User: The target is a cupin from Rhodobacterales.

Target sequence: MLPERIISHLNLVPHIEGGYFREVWTAPAERGERPIGSLIYYMLTHGDVSHWHKHDASETWLFHAGAPMALSVADSEHGPVDRTTLGTGFHLGHKPSLTVPQGSWQSARTTGDWSLVSCLVAPAFRYEGFTVAPKDFPIPS

Starting minibinder sequence: RLTPEEAFELLKEAVSEVGDVNISDRQLRLINFALFQDGTPGIKIPFKKDGEIKWLAIRVEEDEDGEYEVFVEVADNEEEARKYIQ

Computed backbone of the complex, before any changes:
């Protein structure tokens, strides 16, 4: 399936940190309370990079379709970088999901033409807890 | 009452005054959205200068006349940057 059709079918829009996304769900919450979770669809196409970023919350990546997704995680700006392949090739060591802890850096790219995941952030995503590094910012392996 | 483009230009000017901070236009648009449209009080961004990791801290205040002022600081670590934007 062409990635443009997926973008159209799921009403994905460009994500500022890279790739395409759509907000699917945010838990109900009382005024002034942070919702307990939020969920997006997230798609990376060939050449897209989810650049190094982190949250003041956990983020769980749930693989759905397409090529395997390479997910990189580092506990700090100083590394080391741990790499996981998200996918359905379980005999190849692929994992169907991975939870990135609060405060850990993460980066992702597809290994093929496109990869589709969901990203669950708990407690819910907020910009004040979000940090993104410049695209030339290295984290040592 | 800044337009999105006026907010972007104000932010770009303020960041440029910090010197050799290598922040892309894409990232400036993320910061612009977070500060001016989402209402986030501040943003912190790591960058590398002379082999050291520094932190750019950016916050925006609206005065009583509805005019915006952008405050930018370079901090030696993330905790200092966090304190600056709070």
């Amino acid at each position: 399936m062409l990635p443009e059709r997926i973008i159209s079918h799921l009403n994905l829009v460009p994500h500022i940190e890279g790739g395409y996304f759509r907000e699917v769900w945010t838990a109900p919450a009382e005024r002034g309370e942070r919702p307990i979770g939020s969920l997006i669809y997230y798609m990376l196409t060939h050449g897209d990079v989810s650049h190094w970023h982190k949250h003041d919350a956990s983020e769980t990546w749930l693989f759905h379709a397409g090529a395997p997704m390479a997910l990189s995680v580092a506990d700090s700006e100083h590394g080391p970088v741990d790499r996981t392949t998200l996918g359905t090739g379980f005999h190849l060591g692929h994992k169907p999901s991975l939870t990135v802890p609060q405060g850990s850096w993460q980066s992702a790219r597809t290994t093929g033409d496109w990869s589709l995941v969901s990203c669950l952030v708990a407690p819910a995503f907020r910009y004040e807890g979000f940090t993104v590094a410049p695209k030339d910012f290295p984290i040592p392996s | 009452r800044l337009t999105p483009e006026e907010a972007f230009e104000l932010l770009k000017e303020a960041v440029s005054e910090v010197g050799d901070v290598n922040i892309s236009d894409r990232q400036l648009r993320l910061i612009n959205f977070a500060l001016f449209q989402d209402g986030t009080p501040g943003i912190k961004i790591p960058f590398k200068k002379d082999g050291e990791i520094k932190w750019l801290a950016i916050r925006v205040e609206e005065d009583e006349d509805g005019e915006y002022e952008v405050f930018v600081e370079v901090a030696d670590n993330e905790e200092e940057a966090r304190k600056y934007i709070q």

Expert: Every verdict on binding here comes from scoring the interface of a predicted structure, so neither structures nor outcomes are measured.

User: What does E78D do in the binder's third helix?

Expert: The mutant is predicted to bind far more weakly than the starting design, which remains the reference. Glu78 forms a salt bridge with the target's Lys54, despite lying near the like-charged target residue Glu77. With Asp78, the binder cannot be placed reliably. Aspartate keeps the charge but is one carbon shorter, so it may lack the reach for that bridge.

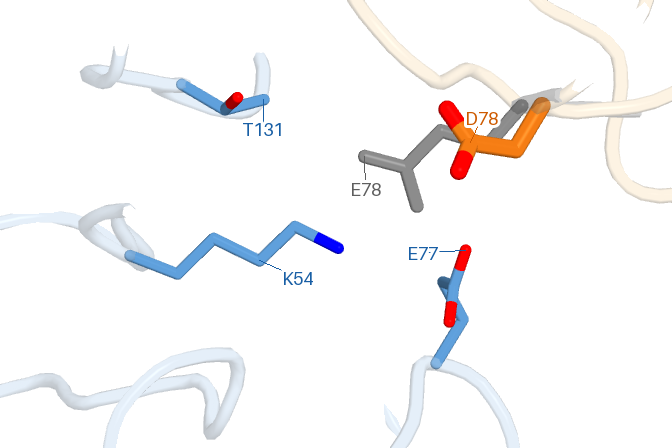
E78D is laid onto the reference pose near target Lys54, Glu77 and Thr131, with the old side chain gray, the new one orange and the target's residues blue. Throughout, dashed lines are the polar contacts of just the one model drawn; the text follows the consensus of the predictions, so the two can differ.

User: What about I43M, in the first strand?

Expert: Computed binding goes up, and this mutant becomes the reference. Ile43 only grazes the target's Tyr127, while Met43 brushes both Tyr127 and Phe130. Elsewhere, binder Lys48 loses its packing against target Pro138. Flexible, unbranched methionine may fit more comfortably beside the aromatic rings, though such light contacts hardly explain the gain.

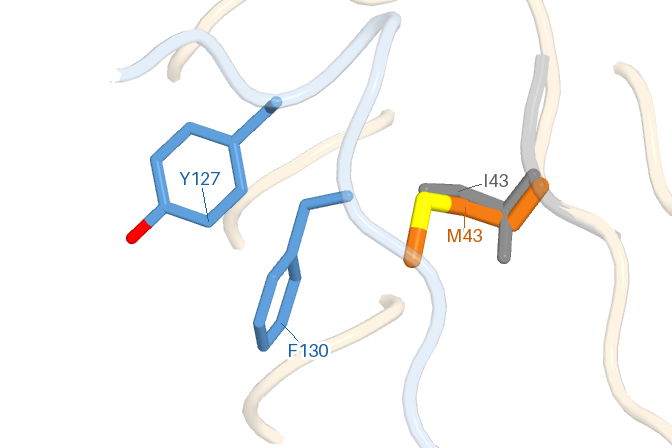
I43M is shown beside target Tyr127 and Phe130.

User: How does E78D fare with Met43 in place?

Expert: It is again far inferior by the score, so Glu78 stays. The reference still has the salt bridge to target Lys54, and the mutant again has no dependable binding arrangement. Seeing this in both backgrounds suggests that a negative charge alone is not enough here.

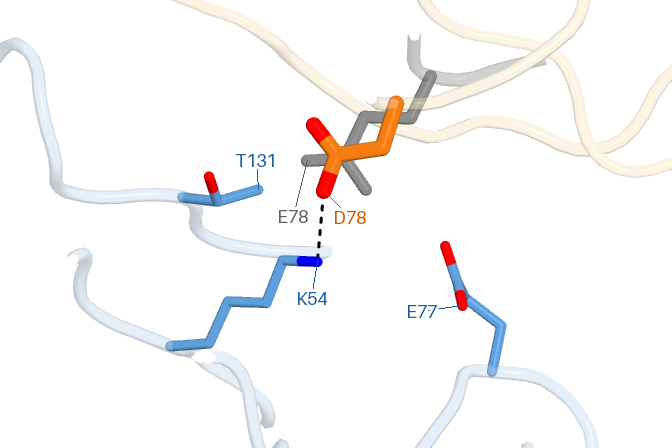
E78D appears with target Lys54, Glu77 and Thr131.

User: What happens with N22K/L30Y?

Expert: The pair is predicted to bind worse and is not kept. In a binder loop, Asn22 hydrogen-bonds to target Asp136, whereas Lys22 merely skims target Pro134. In the second helix, Leu30 rests against the target's Ile16, Glu17 and Val132, and Tyr30 against Ile16, Tyr127, Phe130 and Val132. The lost hydrogen bond could be the cost, or the larger, more polar ring could suit this hydrophobic patch less well. This mutant cannot separate the two.

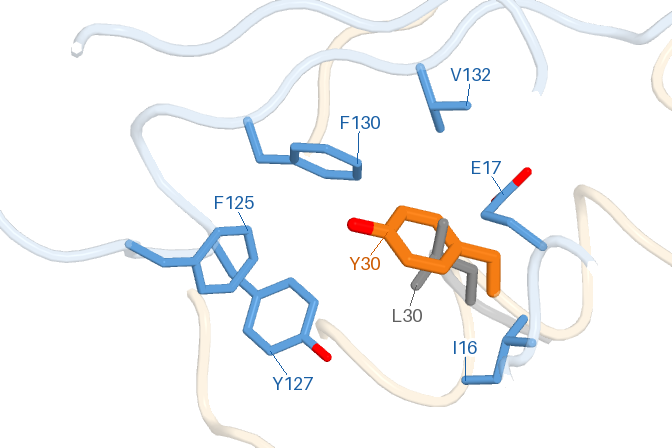
L30Y is shown among target Ile16, Glu17, Tyr127, Phe130 and Val132.

User: And I45V, in the first strand?

Expert: This mutant is superior by the score and takes over as the reference. Ile45 lies against target Pro134, while the smaller Val45 only brushes target Thr131 and Val132. However, binder Arg26 gains a hydrogen bond to target His51, and binder Met43 now packs against target Tyr127. Trimming the side chain by a carbon may let other parts of the binder settle closer.

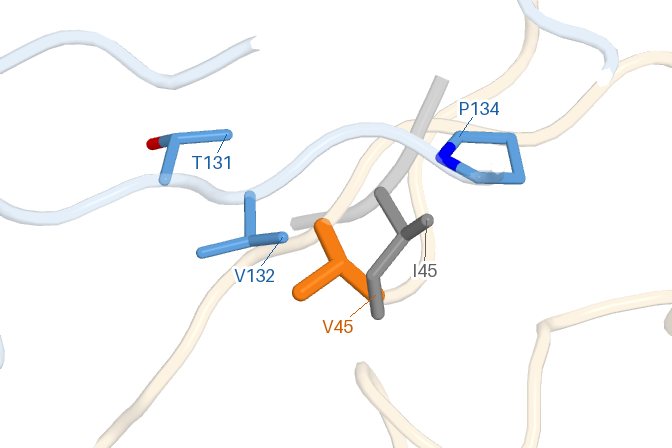
I45V is drawn with target Thr131, Val132 and Pro134.

User: What does K44P do, just next door?

Expert: Computed binding goes down sharply, and Lys44 is retained. It hydrogen-bonds to the target's Thr131, whereas the proline mutant yields no trustworthy complex. Proline has neither a backbone NH nor a side chain able to donate a hydrogen bond, and it fits poorly in strands, so it probably disturbs both the contact and the local fold.

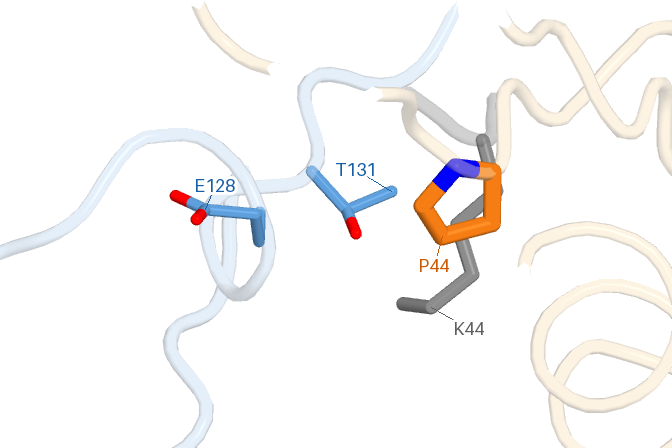
K44P is overlaid on the reference pose beside target Glu128 and Thr131.

User: How about A34W/T40R?

Expert: It is predicted to bind much worse, leaving the reference unchanged. Ala34, in the binder's second helix, sits against target Tyr127, and Thr40, in the following loop, meets target Tyr127 and Glu128. The mutant's placement is too uncertain to read new contacts from. Both replacements are much larger and could crowd the tyrosine, but either might be responsible.

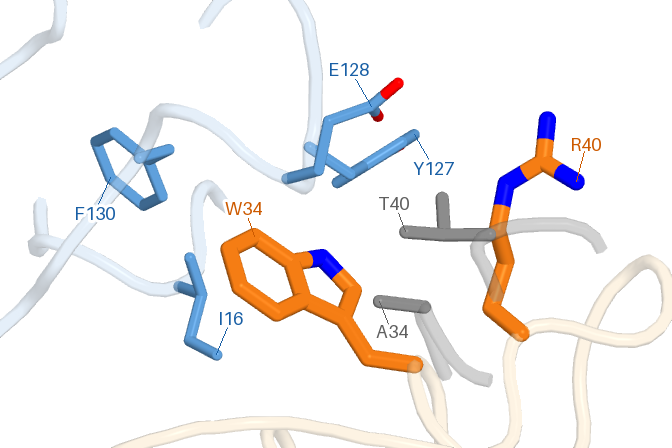
A34W/T40R is shown with target Ile16, Tyr127, Glu128 and Phe130.

User: What comes of T40I/F47D?

Expert: The mutant is far inferior by the score, and neither mutation is carried forward. In the reference, Thr40 leans on target Tyr127 and Glu128, while Phe47, in the first strand, has only a glancing contact with target Pro134. No convincing complex emerges after the change. Losing threonine's hydroxyl may matter, or trading an aromatic ring for a charge may unsettle the strand.

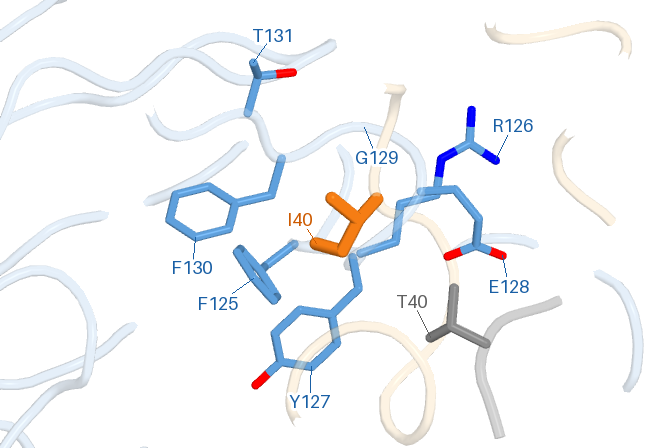
T40I is laid onto the reference pose beside the target stretch from Phe125 to Thr131.

User: What does L30D do?

Expert: It is predicted to bind far more weakly, so Leu30 stays. In the current reference, this helix residue nestles among the target's Ile16, Tyr127, Phe130 and Val132. With Asp30, the binder finds no well-defined position. Burying a carboxylate among hydrophobic side chains strips away its water with little in return, which is the likely problem.

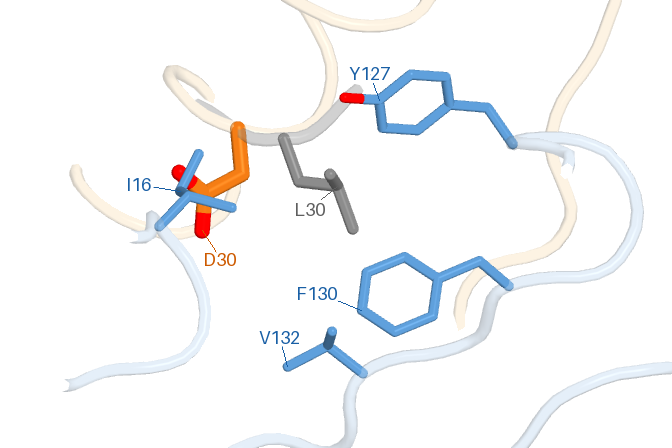
L30D is superimposed on the reference pose amid target Ile16, Tyr127, Phe130 and Val132.

User: And F33L/W55V?

Expert: Computed binding goes down a long way, and the reference stands. Phe33, in the second helix, packs against target Tyr127, and Trp55, in the second strand, against target Thr131. Where the mutant would sit is unclear. Both mutations replace a broad aromatic face with a smaller aliphatic group, so lost packing is plausible, although the share of each is unknown.

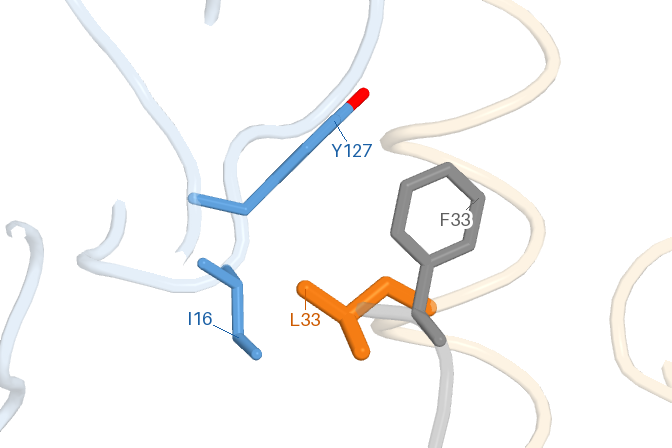
F33L appears next to target Ile16 and Tyr127.

User: What is the effect of R26A, in the second helix?

Expert: The mutant is inferior by the score and is set aside. Arg26 hydrogen-bonds to the backbone of target Ile16 and to target His51, which it also lies against. Ala26 only grazes the target's Ile16 and Glu17. A methyl group has neither arginine's reach nor its hydrogen-bond donors, which probably accounts for the drop.

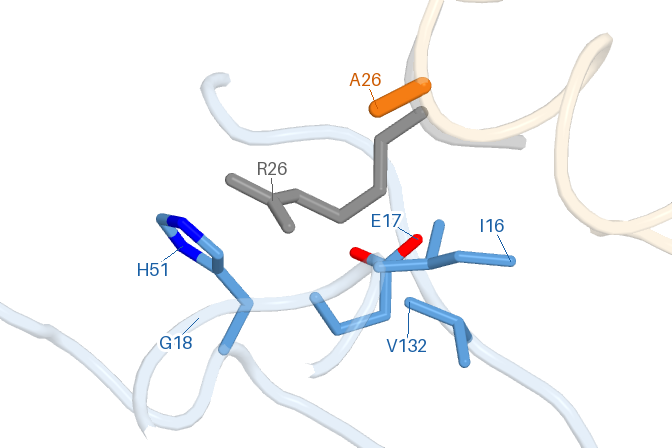
R26A is shown with target Ile16, Glu17, Gly18, His51 and Val132.

User: How does A34T compare?

Expert: It is predicted to bind much worse, and Ala34 remains. Thr34 still contacts target Tyr127 as alanine does, but binder Met43 loses its packing against that ring. This is a modest change in contacts for so large a drop. The space may admit only a very small residue, which would also fit the earlier mutant containing Trp34, and threonine's branching is less favorable in a helix.

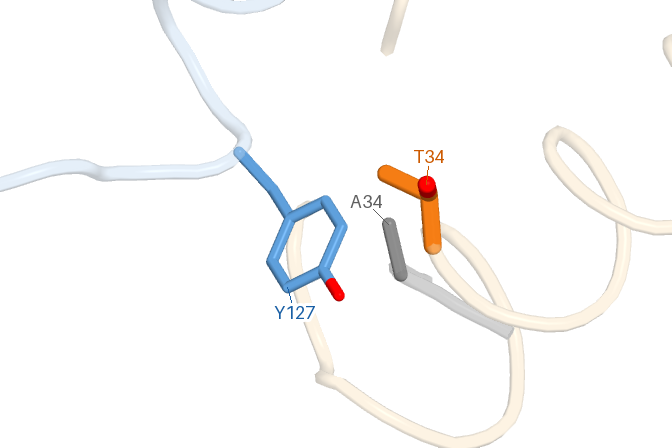
A34T is drawn beside target Tyr127.

User: What about P46F, in the first strand?

Expert: By the score it is far inferior, so the reference keeps Pro46. The compact proline ring tucks against the target's Trp105, Thr131, Ala133 and Phe137, while the Phe46 mutant has no reliable docked arrangement. Phenylalanine is also hydrophobic, but it is probably too large for this spot, and it removes proline's constraint on the backbone.

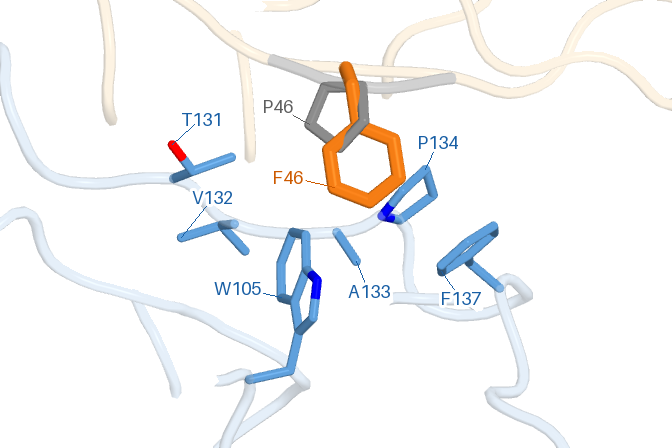
P46F is shown among target Trp105, Thr131, Ala133 and Phe137.

User: What does Q27L do in the second helix?

Expert: This mutant is predicted to bind more tightly and becomes the reference. Gln27 hydrogen-bonds to the backbone of target Val132 and lies against Ala133 and Pro134. Leu27 gives up that bond and packs against Val132 and Pro134. Binder Val45 and Lys48 gain packing with target Pro134 and Pro138, respectively. Meanwhile, binder Arg26 stops packing against target His51, as do binder Leu30 and Met43 against target Tyr127. A nonpolar match to valine and proline seems to outweigh those losses.

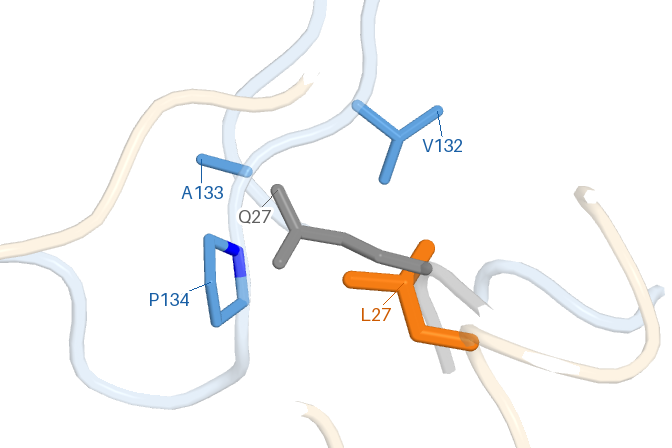
Q27L appears with target Val132, Ala133 and Pro134.

User: And I23E, in the loop before that helix?

Expert: Computed binding goes down, so Ile23 is kept. Both side chains make only faint contact with target Pro134. The visible difference is at binder Arg26, which regains packing against target His51 and swaps its hydrogen bond to the target backbone from Ile16 to Ala133. The new negative charge may draw the arginine into a less useful position.

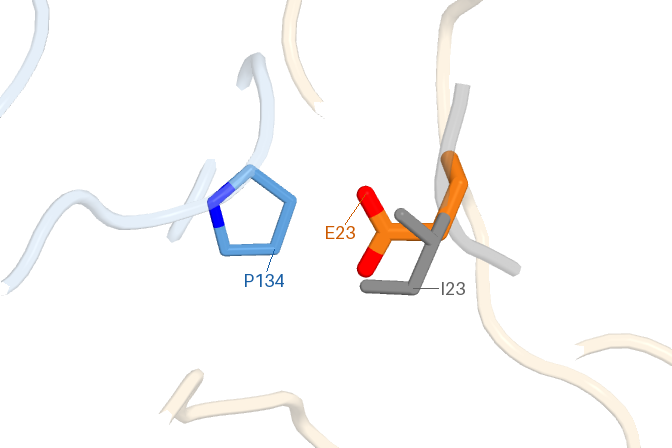
I23E is shown near target Pro134.

User: How does V45N fare?

Expert: The mutant is predicted to bind far more weakly and is dropped. Val45 now rests on target Pro134, whereas Asn45 leaves the binder without a credible placement. Asparagine is similar in size but polar, and less suited to a strand. Together with the comparison to isoleucine, this suggests a preference for a small, branched, hydrophobic residue.

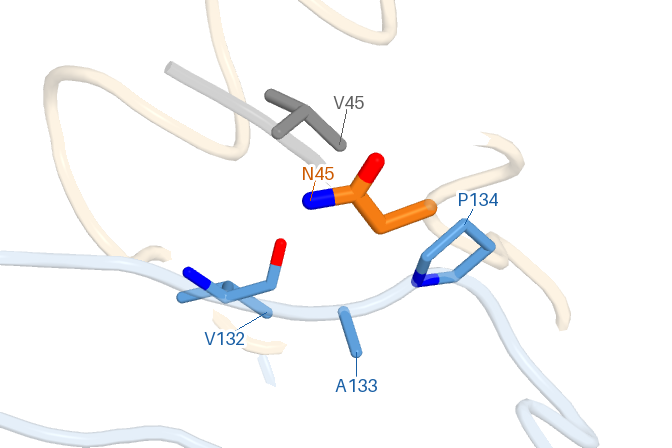
V45N is overlaid on the reference pose by target Val132, Ala133 and Pro134.

User: What happens with L27N?

Expert: It is inferior by the score, and Leu27 stays. Asn27 hydrogen-bonds to the backbone of target Val132, as glutamine does, but lacks leucine's packing against Val132 and Pro134. Binder Val45 also loses its packing with target Pro134, and binder Pro46 with target Trp105 and Ala133. Binder Arg26, Pro41 and Met43 gain contacts with target His51, Glu128 and Tyr127, respectively. Since both amides trail leucine, nonpolar packing appears more valuable here than the hydrogen bond.

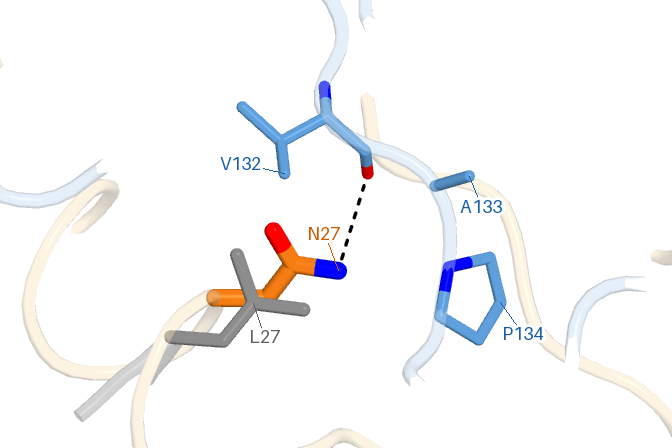
L27N is drawn with target Val132, Ala133 and Pro134.

User: What about S24D/E52K?

Expert: The pair is predicted to bind better and becomes the reference. Ser24, in a binder loop, has no consistent contact with the target, while Asp24 hydrogen-bonds to the backbone of target Lys135. In the second strand, neither Glu52 nor Lys52 engages the target steadily. Binder Arg26 also gains packing against target Glu17. The new hydrogen bond is a plausible contributor, but the charge reversal could act at a distance, so neither mutation can take the credit alone.

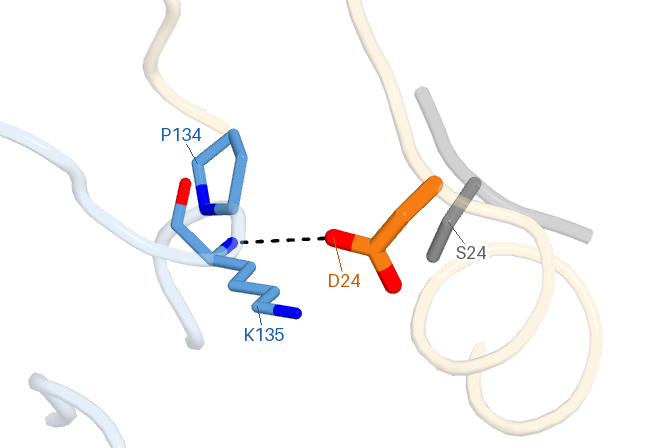
S24D is shown beside target Pro134 and Lys135.

User: Which design is best overall, and what does this target want from a binder?

Expert: The best is the current reference, carrying S24D/Q27L/I43M/I45V/E52K. It is predicted to bind far better than the starting design, and its interface is modelled with confidence.

Final sequence: RLTPEEAFELLKEAVSEVGDVNIDDRLLRLINFALFQDGTPGMKVPFKKDGKIKWLAIRVEEDEDGEYEVFVEVADNEEEARKYIQ

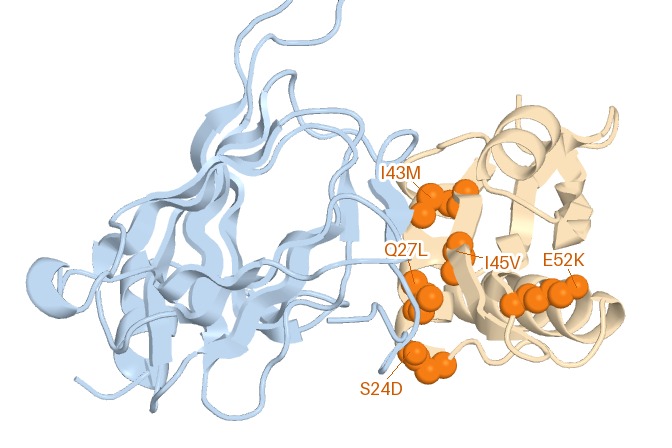
The whole final complex has the target in pale blue and the binder in pale orange, with side chains that differ from the start as orange spheres.

The predictions favor a binder helix with a closely fitted hydrophobic face. Leu27 covers the target's Val132 and Pro134, and Leu30 its Ile16, Glu17, Phe130 and Val132. Binder Phe33, Ala34, Asp38 and the loop residue Thr40 surround target Tyr127, where position 34 seems to need a very small side chain.

Along the binder's first strand, they favor flexible Met43, compact Val45 against target Pro134, and Pro46 against target Trp105, Ala133 and Phe137. Binder Trp55 adds an aromatic face against target Trp105 and Thr131, although its individual value, like that of Phe33 and Thr40, is not isolated.

The favored polar contacts run from binder Arg26 to target His51, from binder Lys44 to target Thr131, and from binder Glu78 to target Lys54. Binder Asp24 may help through the backbone of target Lys135.

The predictions disfavor an amide at binder position 27 or 45, a negative charge at 23 or 30, extra bulk at 34 or 46, proline at 44, and shortening Arg26 or Glu78, even when the replacement at 78 keeps its charge.